# Mutations at the interface of a nanobody with a PTS subunit IIA

The target was subunit IIA of the PTS lactose/cellobiose transporter from Latilactobacillus curvatus. The site was a largely helical surface with an adjoining loop, where hydrophobic side chains lay among acidic ones. The binder was a nanobody (VHH) of 123 residues. Every structure and outcome reported here came from computational prediction, and none was measured.

Target sequence: MENMEEISFNIITYSGQAKANVMAAIDASRKFTGDKAEIEALVTEARNHLKTAQESHFKVLSQYAKDQVNIIDPLYMHAEDQMMSAETFLDFANELIETNIALYELRGRLK

Starting nanobody sequence: QVQLVESGGGLAKPGGSLRLSCVATGTIFRILLMGWYRQAPGKDRELVAEIFEGGRTNYADSVKGRFTISRDDAKNAVYLQMSDLKSEDTAVYYCNILLSFRFRGHRIYRAYWGQGTRVTVSS

Residues are numbered sequentially along each chain, without an antibody scheme. In the starting model, the binder's CDR1 and CDR2 met the target helix around Phe58 and Leu61, while CDR3 reached from target Ala65 across the loop to Glu80 and Asp81. The starting design served as the first running best.

## Tyr109→Phe

Tyr109→Phe, in CDR3, made the modelled interaction far weaker. The tyrosine had packed against target Leu61, Tyr64, Ile72 and Glu80, and had hydrogen-bonded to Glu80. Phenylalanine keeps the ring but lacks the hydroxyl, so it may have left that carboxylate without a partner. The variant could not be placed reliably on the target, and tyrosine was retained.

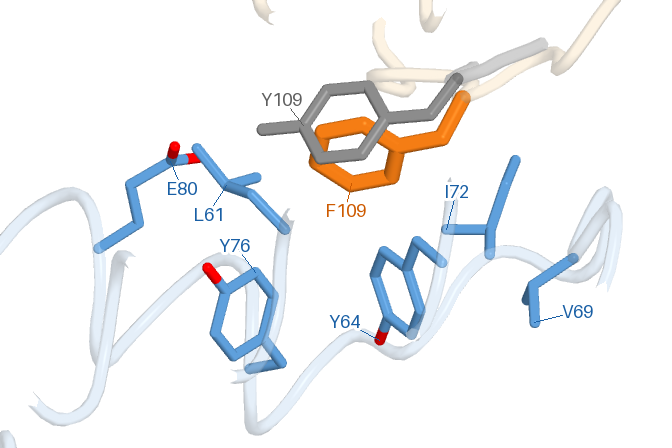
Tyr109→Phe near target Leu61, Tyr64, Ile72 and Glu80, with the old side chain in gray, the new in orange and target residues in blue. Each close-up shows one of several predicted models, with close polar atoms joined by dashes; only those that persist from model to model count as bonds in the text.

## Gly54→Arg

With Gly54→Arg in CDR2, predicted affinity increased. Glycine had made no lasting contact, whereas arginine formed a salt bridge with target Asp91. Elsewhere, binder Leu32 gained packing on target Leu61, and binder Arg107 gained packing and a backbone hydrogen bond with target Ile72, while binder Ala111 and Trp113 lost contacts around target Lys66 and Gln68. The benefit could therefore have come from a broader adjustment of the fit. This variant became the running best.

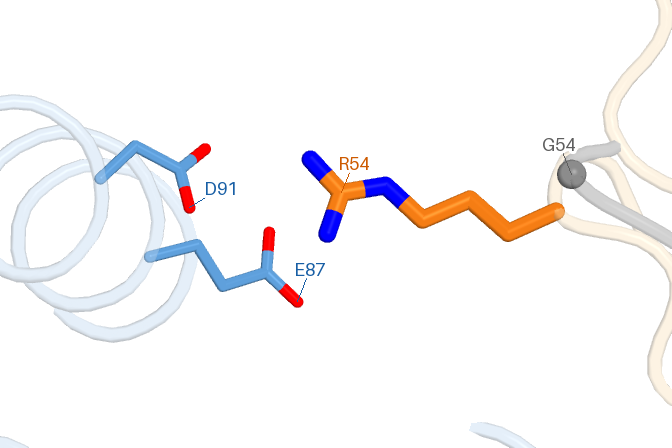
Gly54→Arg beside target Glu87 and Asp91.

## Leu98→Glu, Arg107→Ser, Ile108→Ala and Arg110→Lys

The CDR3 mutations Leu98→Glu, Arg107→Ser, Ile108→Ala and Arg110→Lys together had a strongly negative predicted effect. Leu98 had rested on target Leu61, Tyr64 and Ala65, and Arg107 had formed salt bridges with target Glu80 and Asp81. Ile108 had only grazed the target loop, where Arg110 packed on Val69. Putting a charge on a hydrophobic patch and removing a partner for the acids were both plausible causes, but they could not be separated. No dependable pose emerged, and the set was discarded.

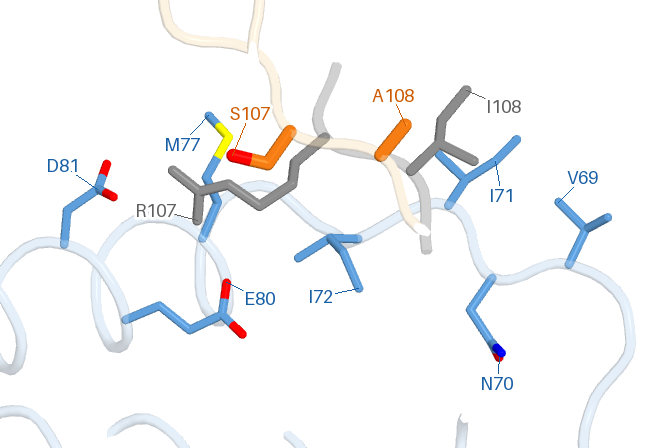
Arg107→Ser and Ile108→Ala, laid onto the earlier pose, near target Val69 to Ile72, Met77, Glu80 and Asp81.

## Glu50→Gly, Arg54→Gln, Gly105→Arg and Arg107→Lys

The variant combining Glu50→Gly and Arg54→Gln in CDR2 with Gly105→Arg and Arg107→Lys in CDR3 came out far behind in the prediction. It gave up the side chains that had hydrogen-bonded to target Ser62 and paired with target Asp91, and added bulk where binder Gly105 had made no regular contact. Lysine preserved the charge of Arg107, though not the broad guanidinium group suited to bridging neighbouring acids. With the pose uncertain, no single mutation could be blamed, and none was kept.

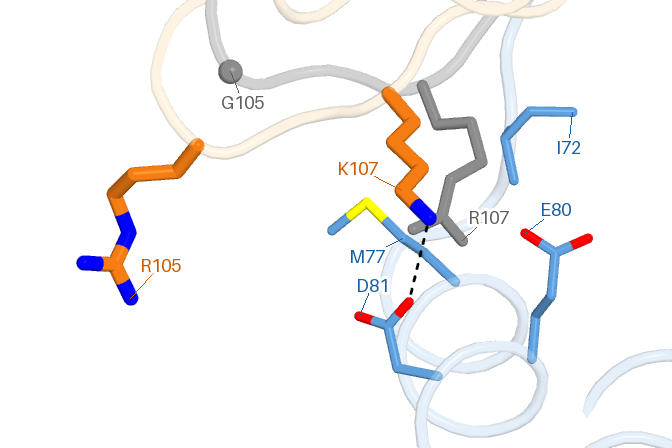
Arg107→Lys and Gly105→Arg with target Ile72, Met77, Glu80 and Asp81.

## Leu98→Ser

Leu98→Ser was expected to reduce affinity sharply. The CDR3 leucine had covered target Leu61, Tyr64 and Ala65, a surface that a small polar side chain would be poorly suited to bury. The model offered no convincing placement for the variant. As with the earlier set containing Glu98, the result suggested a need for hydrophobic bulk here, and leucine stayed.

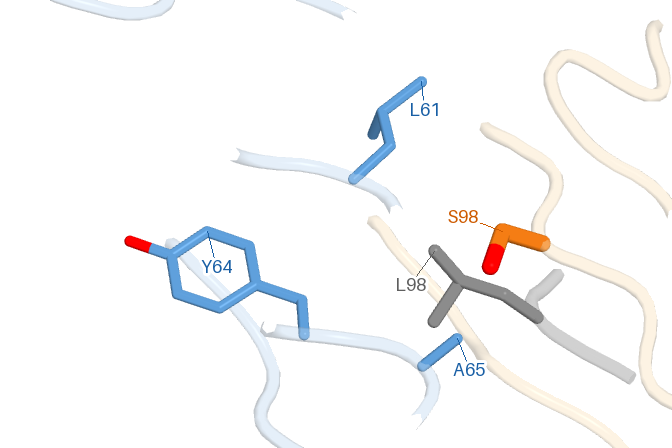
Leu98→Ser facing target Leu61, Tyr64 and Ala65.

## Arg54→Gln

On its own, Arg54→Gln left predicted affinity essentially unchanged. The salt bridge to target Asp91 disappeared, and glutamine found no stable contact in its place. That bridge thus seemed to contribute little, and the earlier gain may have owed more to replacing a flexible glycine than to adding charge. The running best kept arginine.

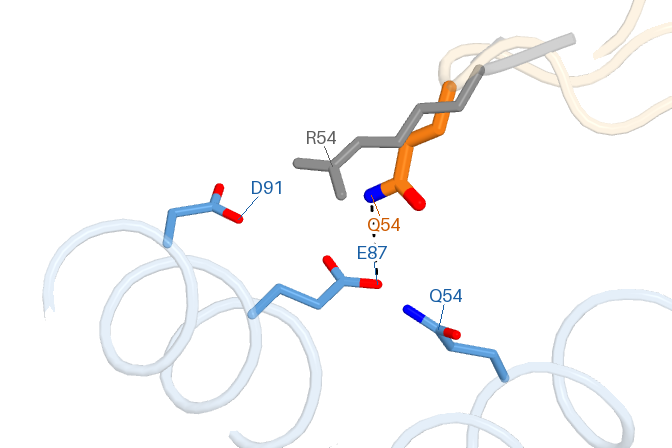
Binder Arg54→Gln near the target's Gln54, Glu87 and Asp91.

## Leu33→Ile

The modelled interaction became weaker with Leu33→Ile in CDR1. Both side chains packed on target Leu61, but the neighbouring binder Leu32 lost its contact with that residue. Isoleucine branches closer to the backbone, which may have disturbed how the loop sat against the helix. The running best was unchanged.

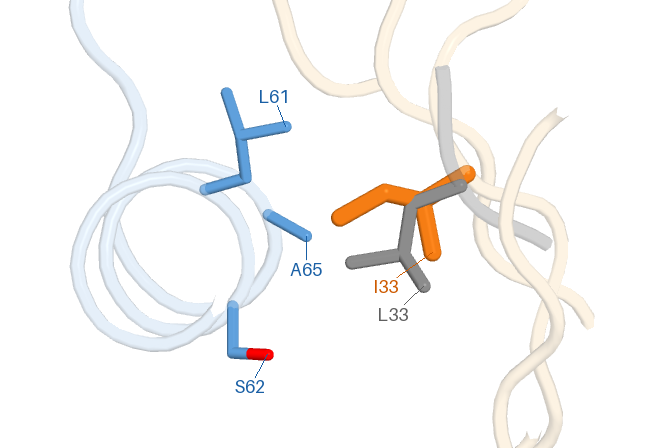
Leu33→Ile beside target Leu61, Ser62 and Ala65.

## Tyr109→Arg

Tyr109→Arg fell far behind the running best in the prediction. Arginine formed salt bridges with target Glu80 and Asp81, and both packed on Met77 and hydrogen-bonded to its backbone, but did so in a different pose. Gone were the tyrosine's packing on target Leu61, Tyr64 and Ile72 and its backbone hydrogen bond with target Asn70. Complementary charge apparently could not make up for the original fit, and the mutation was dropped.

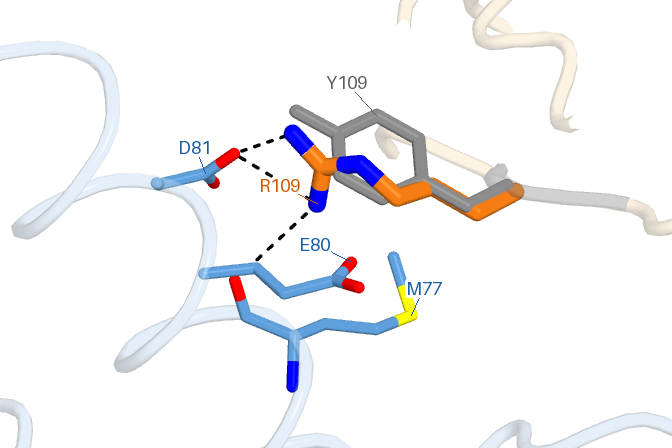
Tyr109→Arg near target Met77, Glu80 and Asp81, with the old binder laid onto the new pose.

## Asn96→Trp

For Asn96→Trp, at the base of CDR3, the predicted effect was strongly negative. Asparagine had hydrogen-bonded to the backbone of target Ala65, implying a close approach to the helix. The much larger indole probably could not fit there, although the lack of a trustworthy pose left this unconfirmed. Asparagine was retained.

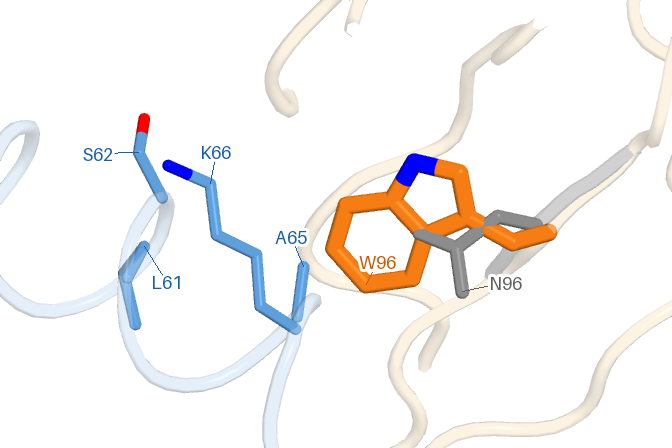
Asn96→Trp, laid onto the earlier pose, against target Leu61, Ser62, Ala65 and Lys66.

## Tyr109→Glu

Predicted affinity decreased with Tyr109→Glu. Glutamate kept the packing on target Tyr64 and Ile72 and the backbone hydrogen bond with Asn70, but lost Leu61 and brought a like charge close to Glu80. Binder Arg107 also lost its salt bridge with target Asp81. Tyrosine, which stayed, seemed to suit this position by combining a ring with a hydrogen-bond donor. The contacts did not explain why glutamate cost less than phenylalanine had.

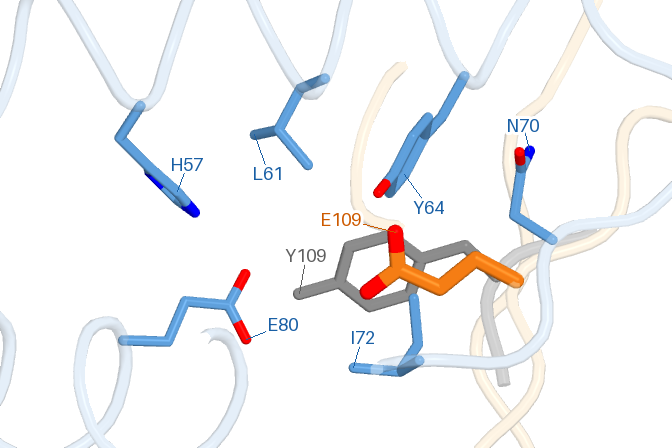
Tyr109→Glu among target His57, Leu61, Tyr64, Asn70, Ile72 and Glu80.

## Ser100→Arg

Ser100→Arg, in CDR3, was expected to enhance affinity. Serine had made no persistent contact, and arginine merely brushed target Met84, while binder Leu32 lost its packing on target Leu61. These changes hardly accounted for the gain, though added positive charge near the target's acidic residues may have helped. The variant became the running best.

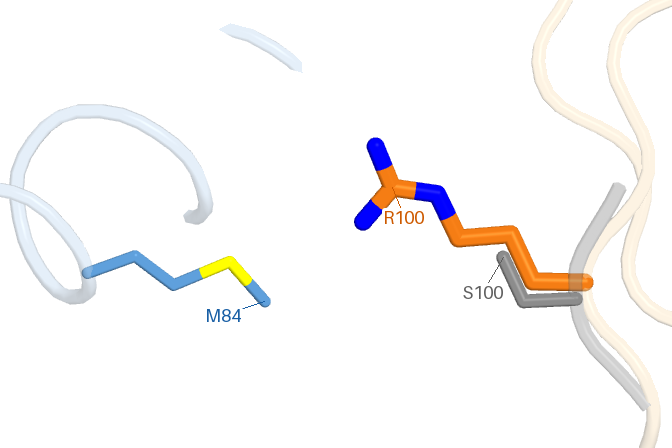
Ser100→Arg next to target Met84.

## Arg56→Leu

Arg56→Leu, in CDR2, weakened the modelled interaction. Arginine had formed a salt bridge with target Glu55 and packed on Phe58. Leucine packed on both but could not pair with the acid, and binder Leu98 lost contact with target Ala65. In this background the added packing apparently did not repay those losses, so the running best stood.

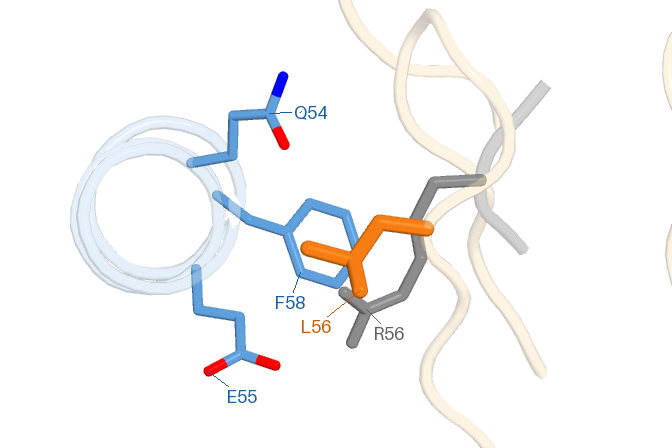
Arg56→Leu beside target Gln54, Glu55 and Phe58.

## His106→Ile

His106→Ile, in CDR3, came out behind in the prediction. Histidine had packed on target Ile71, whereas isoleucine lay against Ile72, with which binder Arg107 lost its packing and backbone hydrogen bond. The bridge from binder Arg54 to target Asp91 also went. Binder Leu32 and Leu33 gained packing, and binder Arg100 paired with target Glu80, but these gains seemingly did not offset the altered fit along the loop. Histidine was kept.

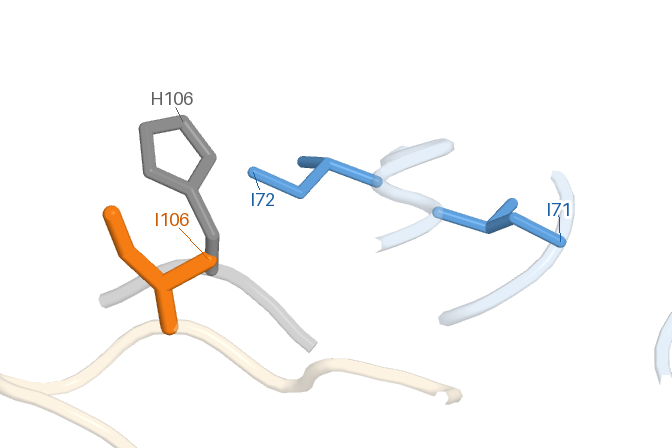
His106→Ile with target Ile71 and Ile72.

## Glu50→Asp

Glu50→Asp, in CDR2, lowered predicted affinity by a large margin. The shorter acid still hydrogen-bonded to target Ser62 and also packed on Phe58. Binder Leu33, Phe52 and Arg54 even gained contacts, with target Phe58, His57 and Glu87 respectively. Shortening the side chain may have drawn the binder into a less favorable fit, but the contacts did not explain the loss. Glutamate remained.

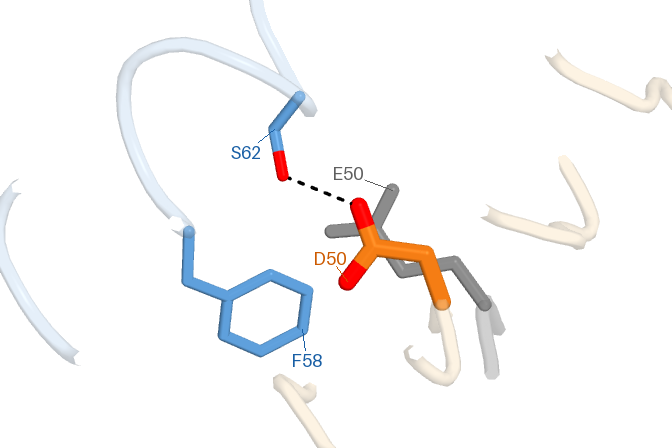
Glu50→Asp near target Phe58 and Ser62.

## Ile108→Gln

The predicted effect of Ile108→Gln, in CDR3, was negative. Isoleucine had lightly touched target Val69, Asn70 and Ile71, while glutamine only skimmed Ile72. Binder His106 lost its packing on target Ile71, Arg107 lost its backbone hydrogen bond with Ile72, and the other gains and losses resembled those of His106→Ile. The β-branched isoleucine may have helped to hold CDR3 in shape despite its sparse contacts. It was retained.

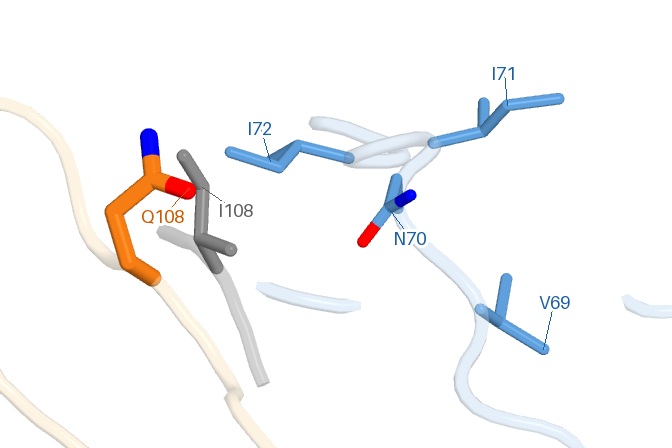
Ile108→Gln along target Val69, Asn70, Ile71 and Ile72.

## Leu33→Ile, Phe52→Ser, Arg56→Leu and Thr57→Ile

Together, Leu33→Ile in CDR1 and Phe52→Ser, Arg56→Leu and Thr57→Ile in CDR2 made the modelled interaction stronger. Ile33 now reached target Phe58 and Ala65 as well as Leu61. Ser52 kept contact with Phe58 but gave up Leu61, and Leu56 traded the salt bridge for packing along target Gln54, Glu55 and Phe58. Ile57 grazed Phe58, where threonine had made no consistent contact. Binder Leu32 and Glu50 gained packing, while Arg54, His106 and Arg107 lost contacts with target Asp91, Ile71 and the Ile72 backbone, respectively.

Leu33→Ile and Arg56→Leu had each been unfavorable alone, so their value may have depended on their neighbours. Removing the binder's Phe52 ring possibly let the aliphatic side chains close around target Phe58, but no variant isolated that mutation. The whole set entered the running best.

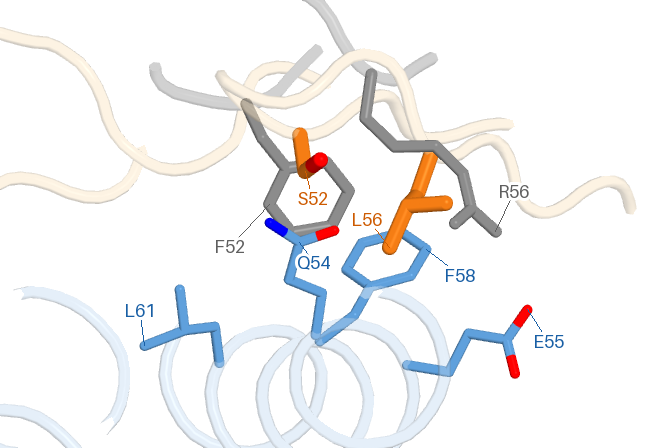
Arg56→Leu and Phe52→Ser with target Gln54, Glu55, Phe58 and Leu61.

## The resulting design

The best design overall carried Leu33→Ile, Phe52→Ser, Gly54→Arg, Arg56→Leu, Thr57→Ile and Ser100→Arg. It came out far ahead of the start in the prediction, and its interface was modelled with confidence. In that model, binder Arg54 paired with target Glu87 and binder Arg100 with target Glu80.

Final nanobody sequence: QVQLVESGGGLAKPGGSLRLSCVATGTIFRILIMGWYRQAPGKDRELVAEISERGLINYADSVKGRFTISRDDAKNAVYLQMSDLKSEDTAVYYCNILLRFRFRGHRIYRAYWGQGTRVTVSS

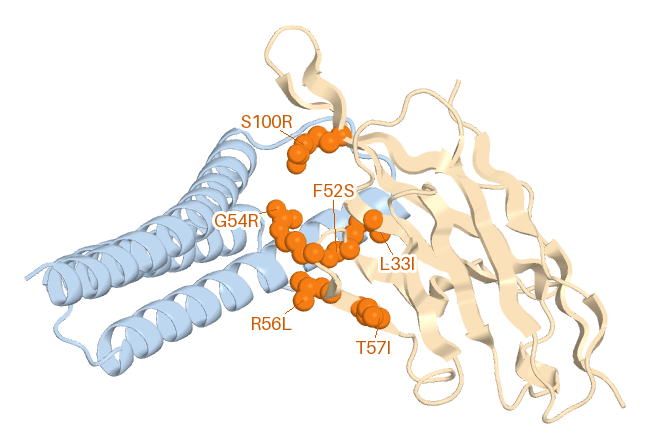
The final complex, with the target in pale blue, the binder in pale orange and side chains that differ from the start as orange spheres.

## What the predictions favored at this site

The predictions favored hydrophobic cover for target Leu61, Tyr64 and Ala65, supplied chiefly by binder Leu98 and Tyr109, with the tyrosine also hydrogen-bonding to target Glu80. Close to the helix, they favored a compact polar residue at binder position 96 and the full length of glutamate at position 50. Around target Phe58, they preferred Ile33, Ser52, Leu56 and Ile57 as a group. Binder Arg100 and Arg107 complemented the acidic patch at target Glu80 and Asp81, although Arg107 was never changed alone, and position 54 accepted arginine or glutamine about equally.

The changes to avoid were a small polar residue at binder position 98, a bulky one at 96, a shorter acid at 50, and phenylalanine or a charged residue at 109. His106 and Ile108, beside the target loop, were also better left in place. Extra salt bridges or contacts did not by themselves raise predicted affinity, and appeared to matter less than preserving the fit over the hydrophobic centre of the site.